A lysine on an exposed strand, flanked by a histidine and lying close to a patch of isoleucine, cysteine and methionine, marks this site on RAT1 from Acrasis kona. The binder is a nanobody, numbered sequentially along its chain, as is the target. All structures and outcomes here come from computation, and none has been checked by experiment.

Target: MTSFGPTKFAVGESLHTVKINLVPSKDVQHIKGSFTSEAQDDIISFSESSKSIEDDTITVQFKKSRQGDSKITITANIIACGETTCAMIEKTFEVLVADGSNTGAVNFSYAVELPRQ

Starting nanobody: QVQLVQSGGGLVQAGGSLRLSCAASVRISSILVMGWYRQAPGKQRELVADILADGKTYYADSGKGRFTISRDNAKNTVYLQMNRLKPEDTAVYYCHAITSSSPRKEAWGQGTQVTVSS

Structure prediction before any mutation:
Amino acid sequence: MTSFGPTKFAVGESLHTVKINLVPSKDVQHIKGSFTSEAQDDIISFSESSKSIEDDTITVQFKKSRQGDSKITITANIIACGETTCAMIEKTFEVLVADGSNTGAVNFSYAVELPRQ
Amino acid sequence: QVQLVQSGGGLVQAGGSLRLSCAASVRISSILVMGWYRQAPGKQRELVADILADGKTYYADSGKGRFTISRDNAKNTVYLQMNRLKPEDTAVYYCHAITSSSPRKEAWGQGTQVTVSS
Repeated sequence: MTSFGPTKFAVGESLHTVKINLVPSKDVQHIKGSFTSEAQDDIISFSESSKSIEDDTITVQFKKSRQGDSKITITANIIACGETTCAMIEKTFEVLVADGSNTGAVNFSYAVELPRQ
Repeated sequence: QVQLVQSGGGLVQAGGSLRLSCAASVRISSILVMGWYRQAPGKQRELVADILADGKTYYADSGKGRFTISRDNAKNTVYLQMNRLKPEDTAVYYCHAITSSSPRKEAWGQGTQVTVSS
């Protein structure tokens, strides 16, 4: 479990973007996979978007429907490939959401390593 | 350079089945992961299924329980069996592979249209 935030987003019709940039460690040459996202409550309303990892990035878009603190839980199935092997990595992220004025993209990073043998 | 040649696809009624094939120009044993993406009109491309060199498989939620990925090493071919097809499965399906070649290489198939009518 990796937790990010709190990030302070505006209430309303603005479309917010959270990006988790997956940074390949030295032995990782490719990253692919998919994710699912789930809101703690109806404060967060997701927009339709791809659930695939693209450009080493998890991208989640949403509107904040009303005031209050909330949380996005992202479950990622990461396939990391090195020179001779690939591994599947299940990772859960939490993004803490609070009231504020942000209306653009917010970026976080996570280092992806091949599991030890 | 690795080439991926796709076959299968076409028009099918909802509830029907299709089997997609993807033949690789190299031995399948040199491919680290091979699988399928799809892209519907106006949507971003999404991962559907992967099979790793060790035989482990991954399925995205959209096809889990309905789709099966498999591999035939003798034919250098990966298959996607799609059952209980729905109109929302309508997309161009792309085979994708990551090889053990150095420098690292990925390859894409030419795309195969799947159309599921209601």

At the start, the binder's D50 forms a salt bridge with that lysine, target K32, while binder H96 hydrogen-bonds to it and Y37 rests against it. CDR1 and CDR2 cover the greasy patch, and CDR3 lies over target H30. Every substitution below is in the binder.

What happens with L32R and V33F in CDR1, Y58Q in CDR2 and H96F in CDR3? Prediction: the variant ranks far lower. No reliable pose emerges. Binder L32 and V33 both lay against target C86, where charge or bulk may fit poorly, and phenylalanine cannot reproduce histidine's hydrogen bond to target K32.

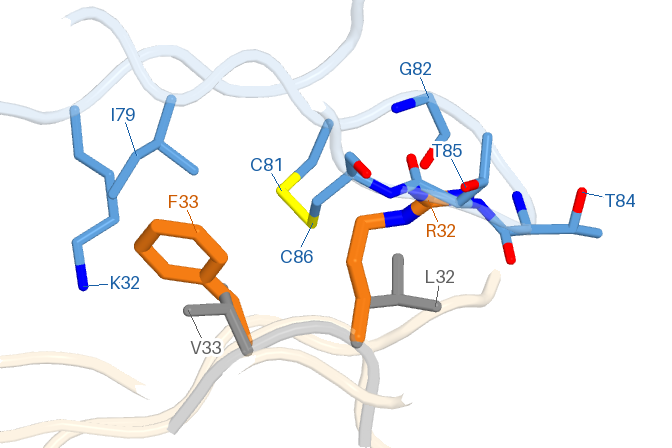
L32R and V33F laid onto the earlier pose near target T84 and C86, with old side chains gray, new ones orange and target residues blue. Each close-up shows one of several predicted models, with close polar atoms joined by dashes; only those that persist from model to model count as bonds in the text.

How about T57N in CDR2, with I98P, R104F and K105Y in CDR3? Prediction: binding is much weaker. The model cannot place the nanobody with confidence. Its I98 and R104 both leaned on target H30, and proline may also distort the loop that holds them.

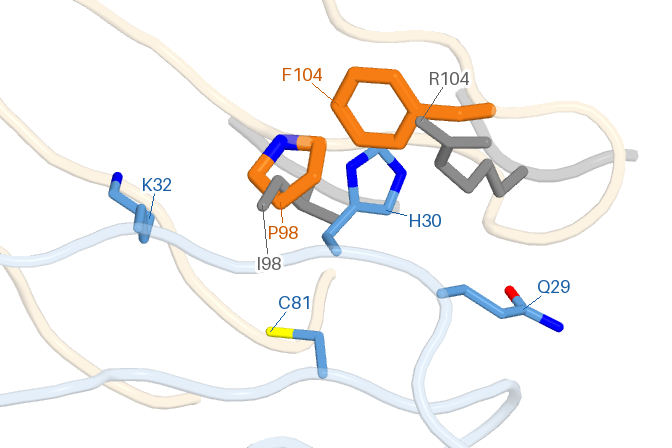
R104F and I98P laid onto the earlier pose beside target Q29 and H30.

What do L32V and CDR2's L52N do together? Prediction: the pair ranks much lower. Both leucines touched target C86, and L52 also covered target A87 and M88. Shortening one and making the other polar plausibly thins this nonpolar cover, and the pose becomes uncertain.

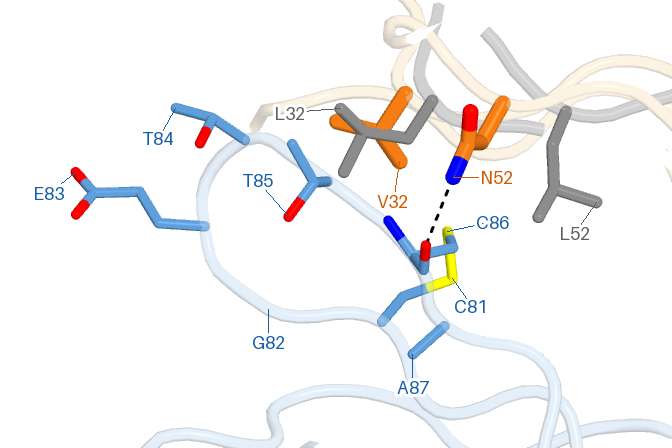
L32V and L52N near target T84, C86 and A87.

And L52A with Y58L? Prediction: the rank is essentially unchanged. Alanine gives up leucine's packing and only grazes target M88. At 58, leucine loses the hydrogen bond to target S34 but keeps N77 and M88 and adds I79, while binder D61 reaches target T36. Gains and losses may cancel; the starting design stays the best so far.

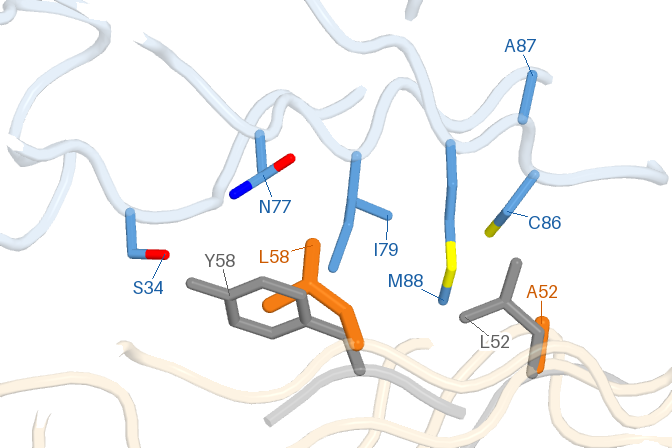
Y58L and L52A beside target S34, N77, I79 and M88.

What follows from L32R, V33M, Y58R and H96Y? Prediction: this variant binds far worse. It has no dependable pose. Arginines replace side chains that packed on target C86 and M88, and nonpolar surfaces offer little to compensate a buried charge.

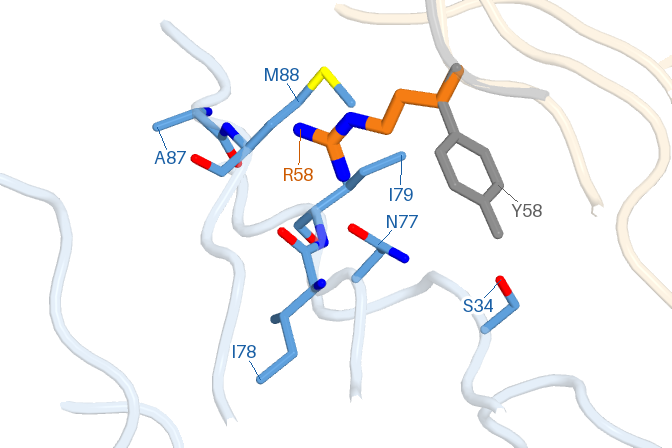
Y58R laid onto the earlier pose near target N77, I79 and M88.

Suppose Y58L is paired with V33Y? Prediction: the rank drops sharply. The binding arrangement is unresolved. Since Y58L was tolerated alongside L52A, suspicion falls on the tyrosine, which may be too large for valine's place against target C86.

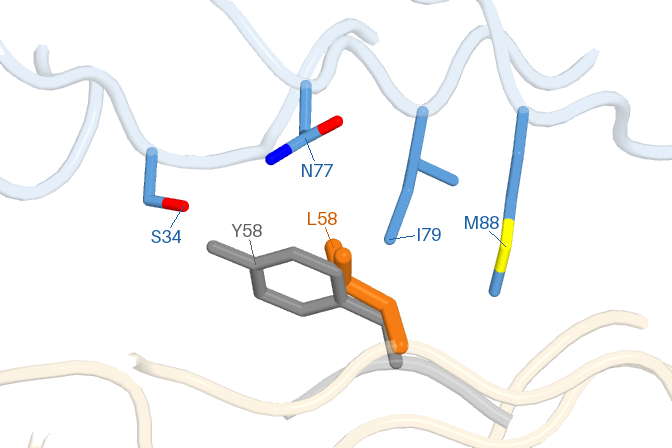
Y58L beside target S34, N77, I79 and M88.

How do L32W, V33L, L52M and H96Y fare? Prediction: binding is far weaker. The three residues around target C86 stay hydrophobic, yet no convincing pose remains. Shape may matter as well as greasiness, though altering the hydrogen-bond partner of target K32 could equally be responsible.

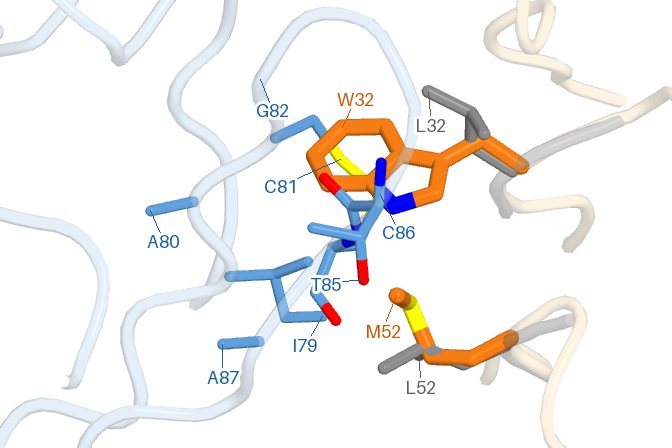
L32W and L52M laid onto the earlier pose around target C81, C86 and A87.

What of L52F, Y58N, I98N and R104A? Prediction: the variant ranks well below the start. Its placement is uncertain. Smaller side chains replace those that packed on target M88 and H30, so contact is probably lost in both regions.

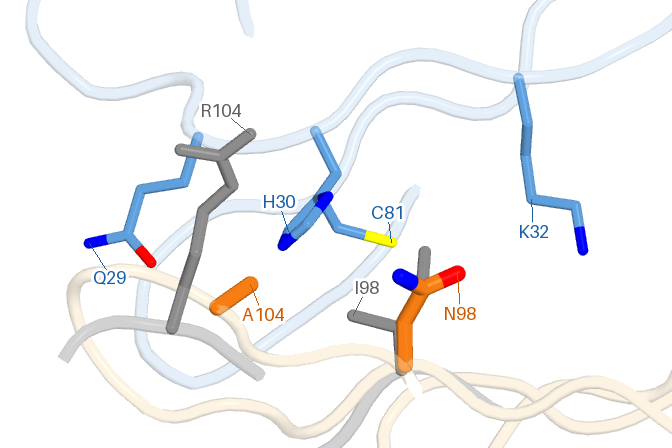
R104A and I98N laid onto the earlier pose near target Q29 and H30.

What if Y58R comes with R104Y? Prediction: it binds much worse. The overall charge is preserved, but the model settles on no pose. An arginine now stands where tyrosine covered target M88, and a rigid ring replaces the flexible chain along target Q29 and H30; either could be at fault.

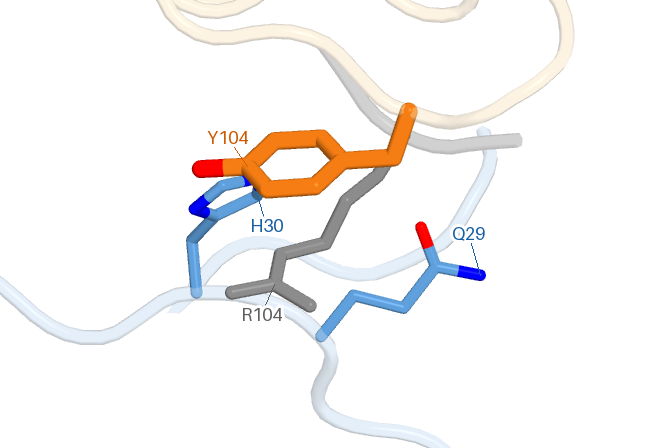
R104Y laid onto the earlier pose beside target Q29 and H30.

Where do L32K and CDR3's S100N lead? Prediction: to a far lower rank. No trustworthy complex forms. The serine only brushed target E83, so replacing the leucine that packed on target T84 and C86 seems the likelier cause.

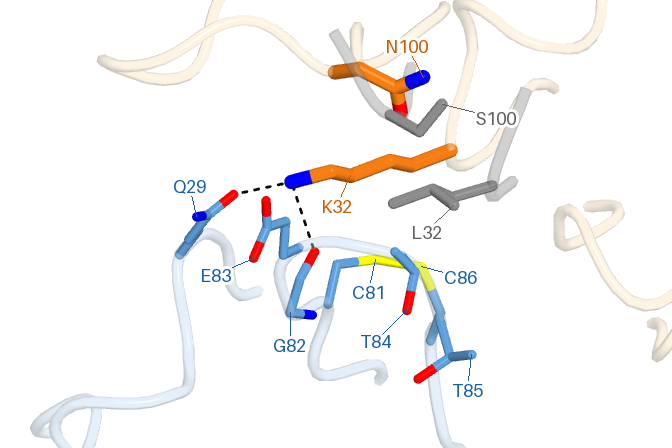
L32K and S100N near target E83, T84 and C86.

Does adding V33L and CDR2's D54N to that pair change anything? Prediction: binding is again much weaker than in the starting design. The pose is still undetermined. Binder D54 had no lasting contact, and a larger residue at 33 does not make up for whatever is lost beside target C86.

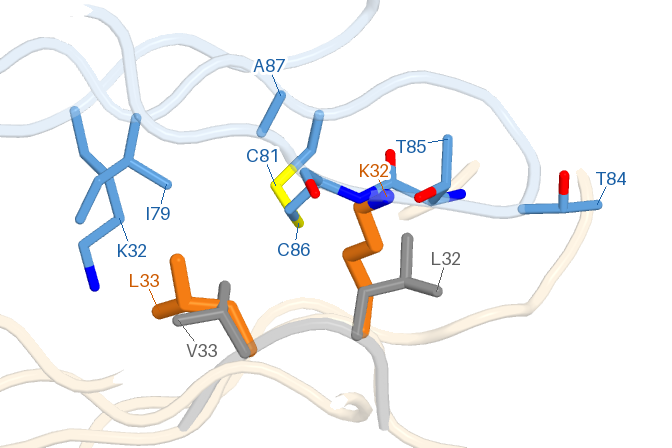
L32K and V33L laid onto the earlier pose near target T84 and C86.

What about Y58F, with S102G in CDR3? Prediction: the variant ranks higher. Phenylalanine drops the hydrogen bond to target S34, still packs on S34, N77 and M88, and adds I79, suggesting that this spot favors nonpolar contact. Position 102 makes no steady contact either way, and binder R104 and E106 lose their packing on target H30. Both substitutions carry forward in the best design so far.

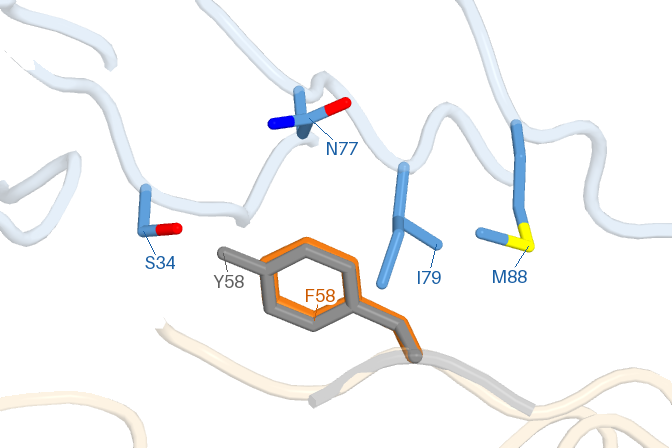
Y58F beside target S34, N77, I79 and M88.

On that background, what do L32Y, L52M, I98S and E106Q do? Prediction: binding becomes far weaker. The model loses confidence in the pose. Both leucines on target C86 change shape, and serine is probably too small and polar to replace isoleucine on target H30.

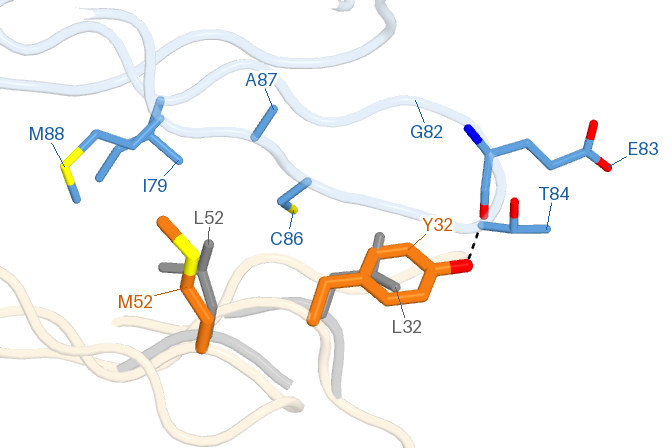
L32Y and L52M near target T84, C86 and M88.

How do A53R, K56S and F58L in CDR2 combine with K105R in CDR3? Prediction: the variant binds better. Both arginines reach the target from positions that had no steady contact: R53 hydrogen-bonds to the backbone of target T84, and R105 to target Q29 and the backbone of G82. L58 releases target S34 but keeps N77, I79 and M88, while S56, like the lysine, only skims M88. Binder L52 gains target I79, and Q44 meets target S50. The new hydrogen bonds may help, but no substitution is isolated; all four are kept.

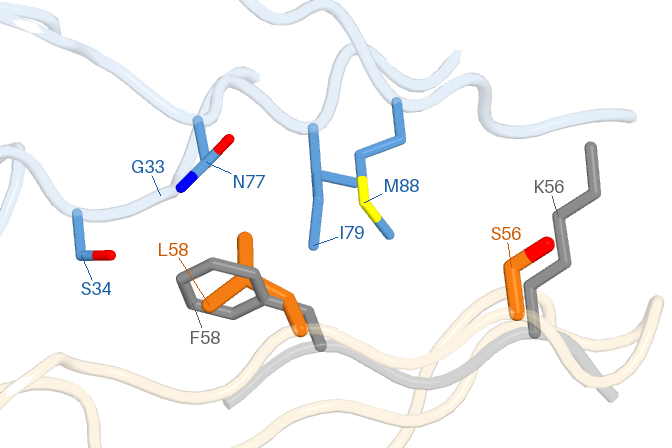
F58L and K56S near target S34, N77, I79 and M88.

What comes of I28L in CDR1, S56I and Y59I in CDR2, and T99L in CDR3? Prediction: binding is stronger. Isoleucine at 56 turns a glancing touch into packing on target M88, a natural match for methionine's nonpolar chain. The other three make no steady contact before or after, though indirect effects are possible, and binder Q44 leaves target S50. This becomes the best design so far.

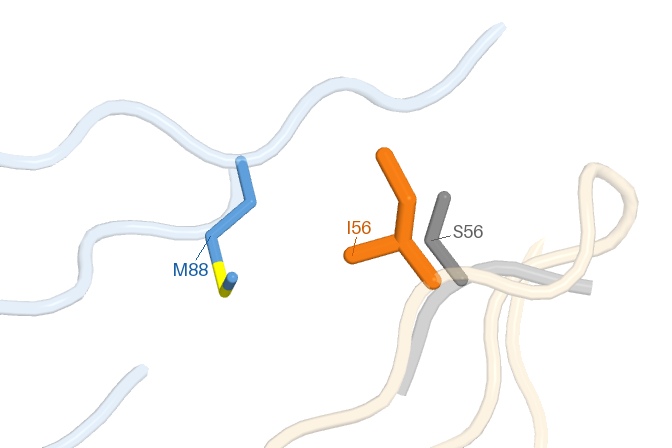
S56I beside target M88.

From there, what of L32Y with CDR2's D50L, I56Y and L58V? Prediction: the variant ranks far lower. It cannot be reliably positioned. Leucine cannot form the salt bridge with target K32, perhaps leaving that charge unpaired, and the packing on target C86 and M88 is altered too.

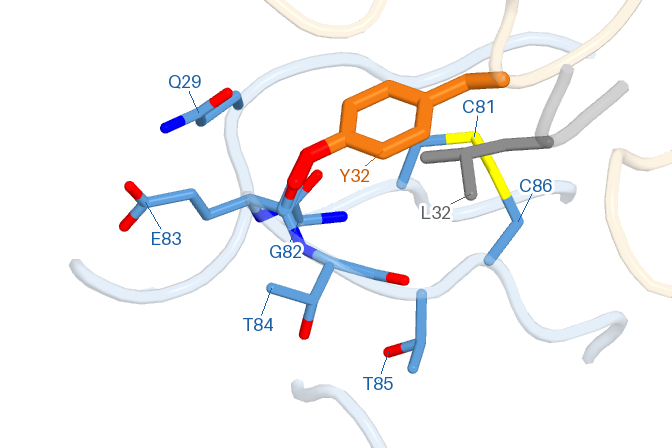
L32Y near target T84, T85 and C86.

And T57L, L58G, H96Y and S101E? Prediction: it binds far worse. No clear pose survives. Glycine removes the side chain spanning target N77, I79 and M88, while tyrosine may not fit histidine's place at target K32. Binder positions 57 and 101 had little or no contact.

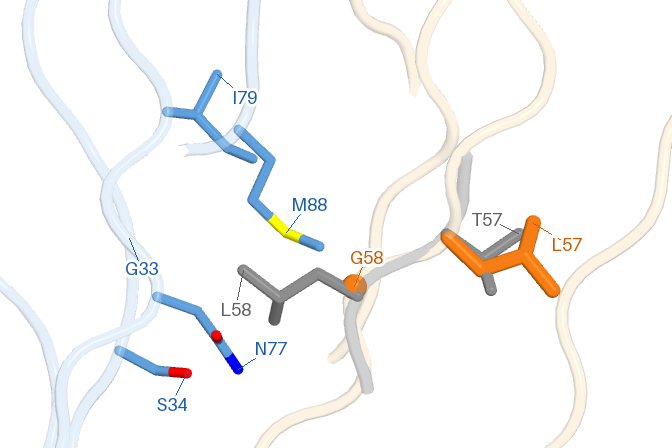
L58G and T57L laid onto the earlier pose near target N77, I79 and M88.

What do V33I and CDR3's S100D, G102H and E106F bring? Prediction: binding is much weaker. I33 adds target I79 to its C86 contact, and F106 packs on target H30, which glutamate only grazed. However, the pose shifts and binder L52 loses target I79. D100 gives up serine's faint touch on target E83, possibly through charge repulsion, and H102 makes no steady contact. These contacts do not fully explain so large a drop.

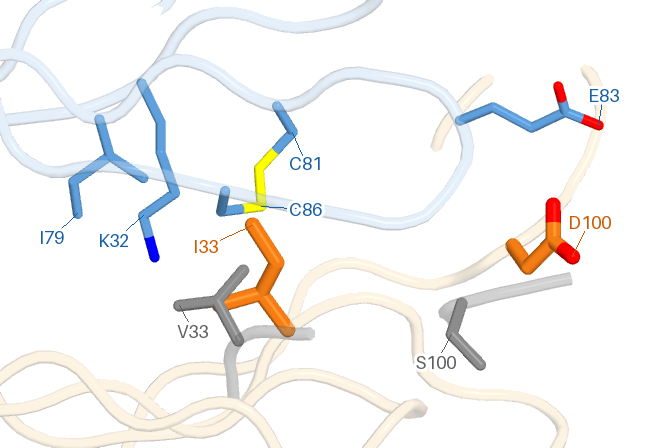
V33I and S100D near target I79, E83 and C86.

The best design overall carries I28L, A53R, K56I, Y58L, Y59I, T99L, S102G and K105R. It ranks far higher than the start, with a confidently predicted interface.

Final nanobody: QVQLVQSGGGLVQAGGSLRLSCAASVRLSSILVMGWYRQAPGKQRELVADILRDGITLIADSGKGRFTISRDNAKNTVYLQMNRLKPEDTAVYYCHAILSSGPRREAWGQGTQVTVSS

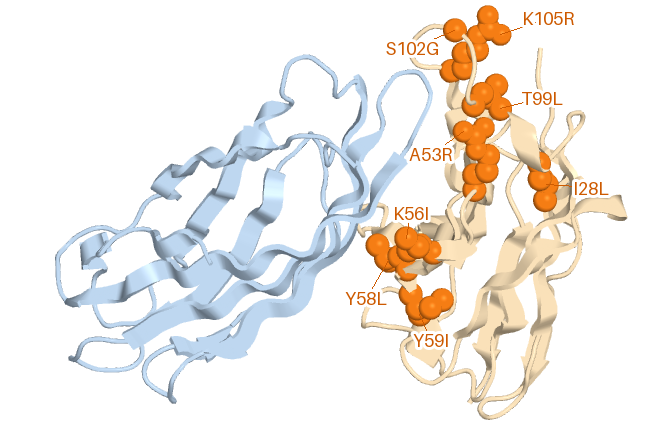
The final complex, with the target pale blue, the binder pale orange and side chains that differ from the start as orange spheres.

So what does this target want? The predictions favor an aspartate at binder 50 and a histidine at 96 to satisfy target K32, with Y37 alongside. They favor aliphatic cover for the greasy patch: binder L32, V33 and L52 around target C86, I56 on M88, and L58 across N77, I79 and M88, where phenylalanine also serves. Binder I98 covers target H30. Polar contacts line the rim, with binder R53 bonded to the backbone of target T84, and framework R45 and D61 paired with target E54 and K51.

The predictions disfavor charged or bulky residues at binder 32 and 33, polar or very small ones at 58, and replacing H96 or I98. Those substitutions always came with others, so each warning is an inference.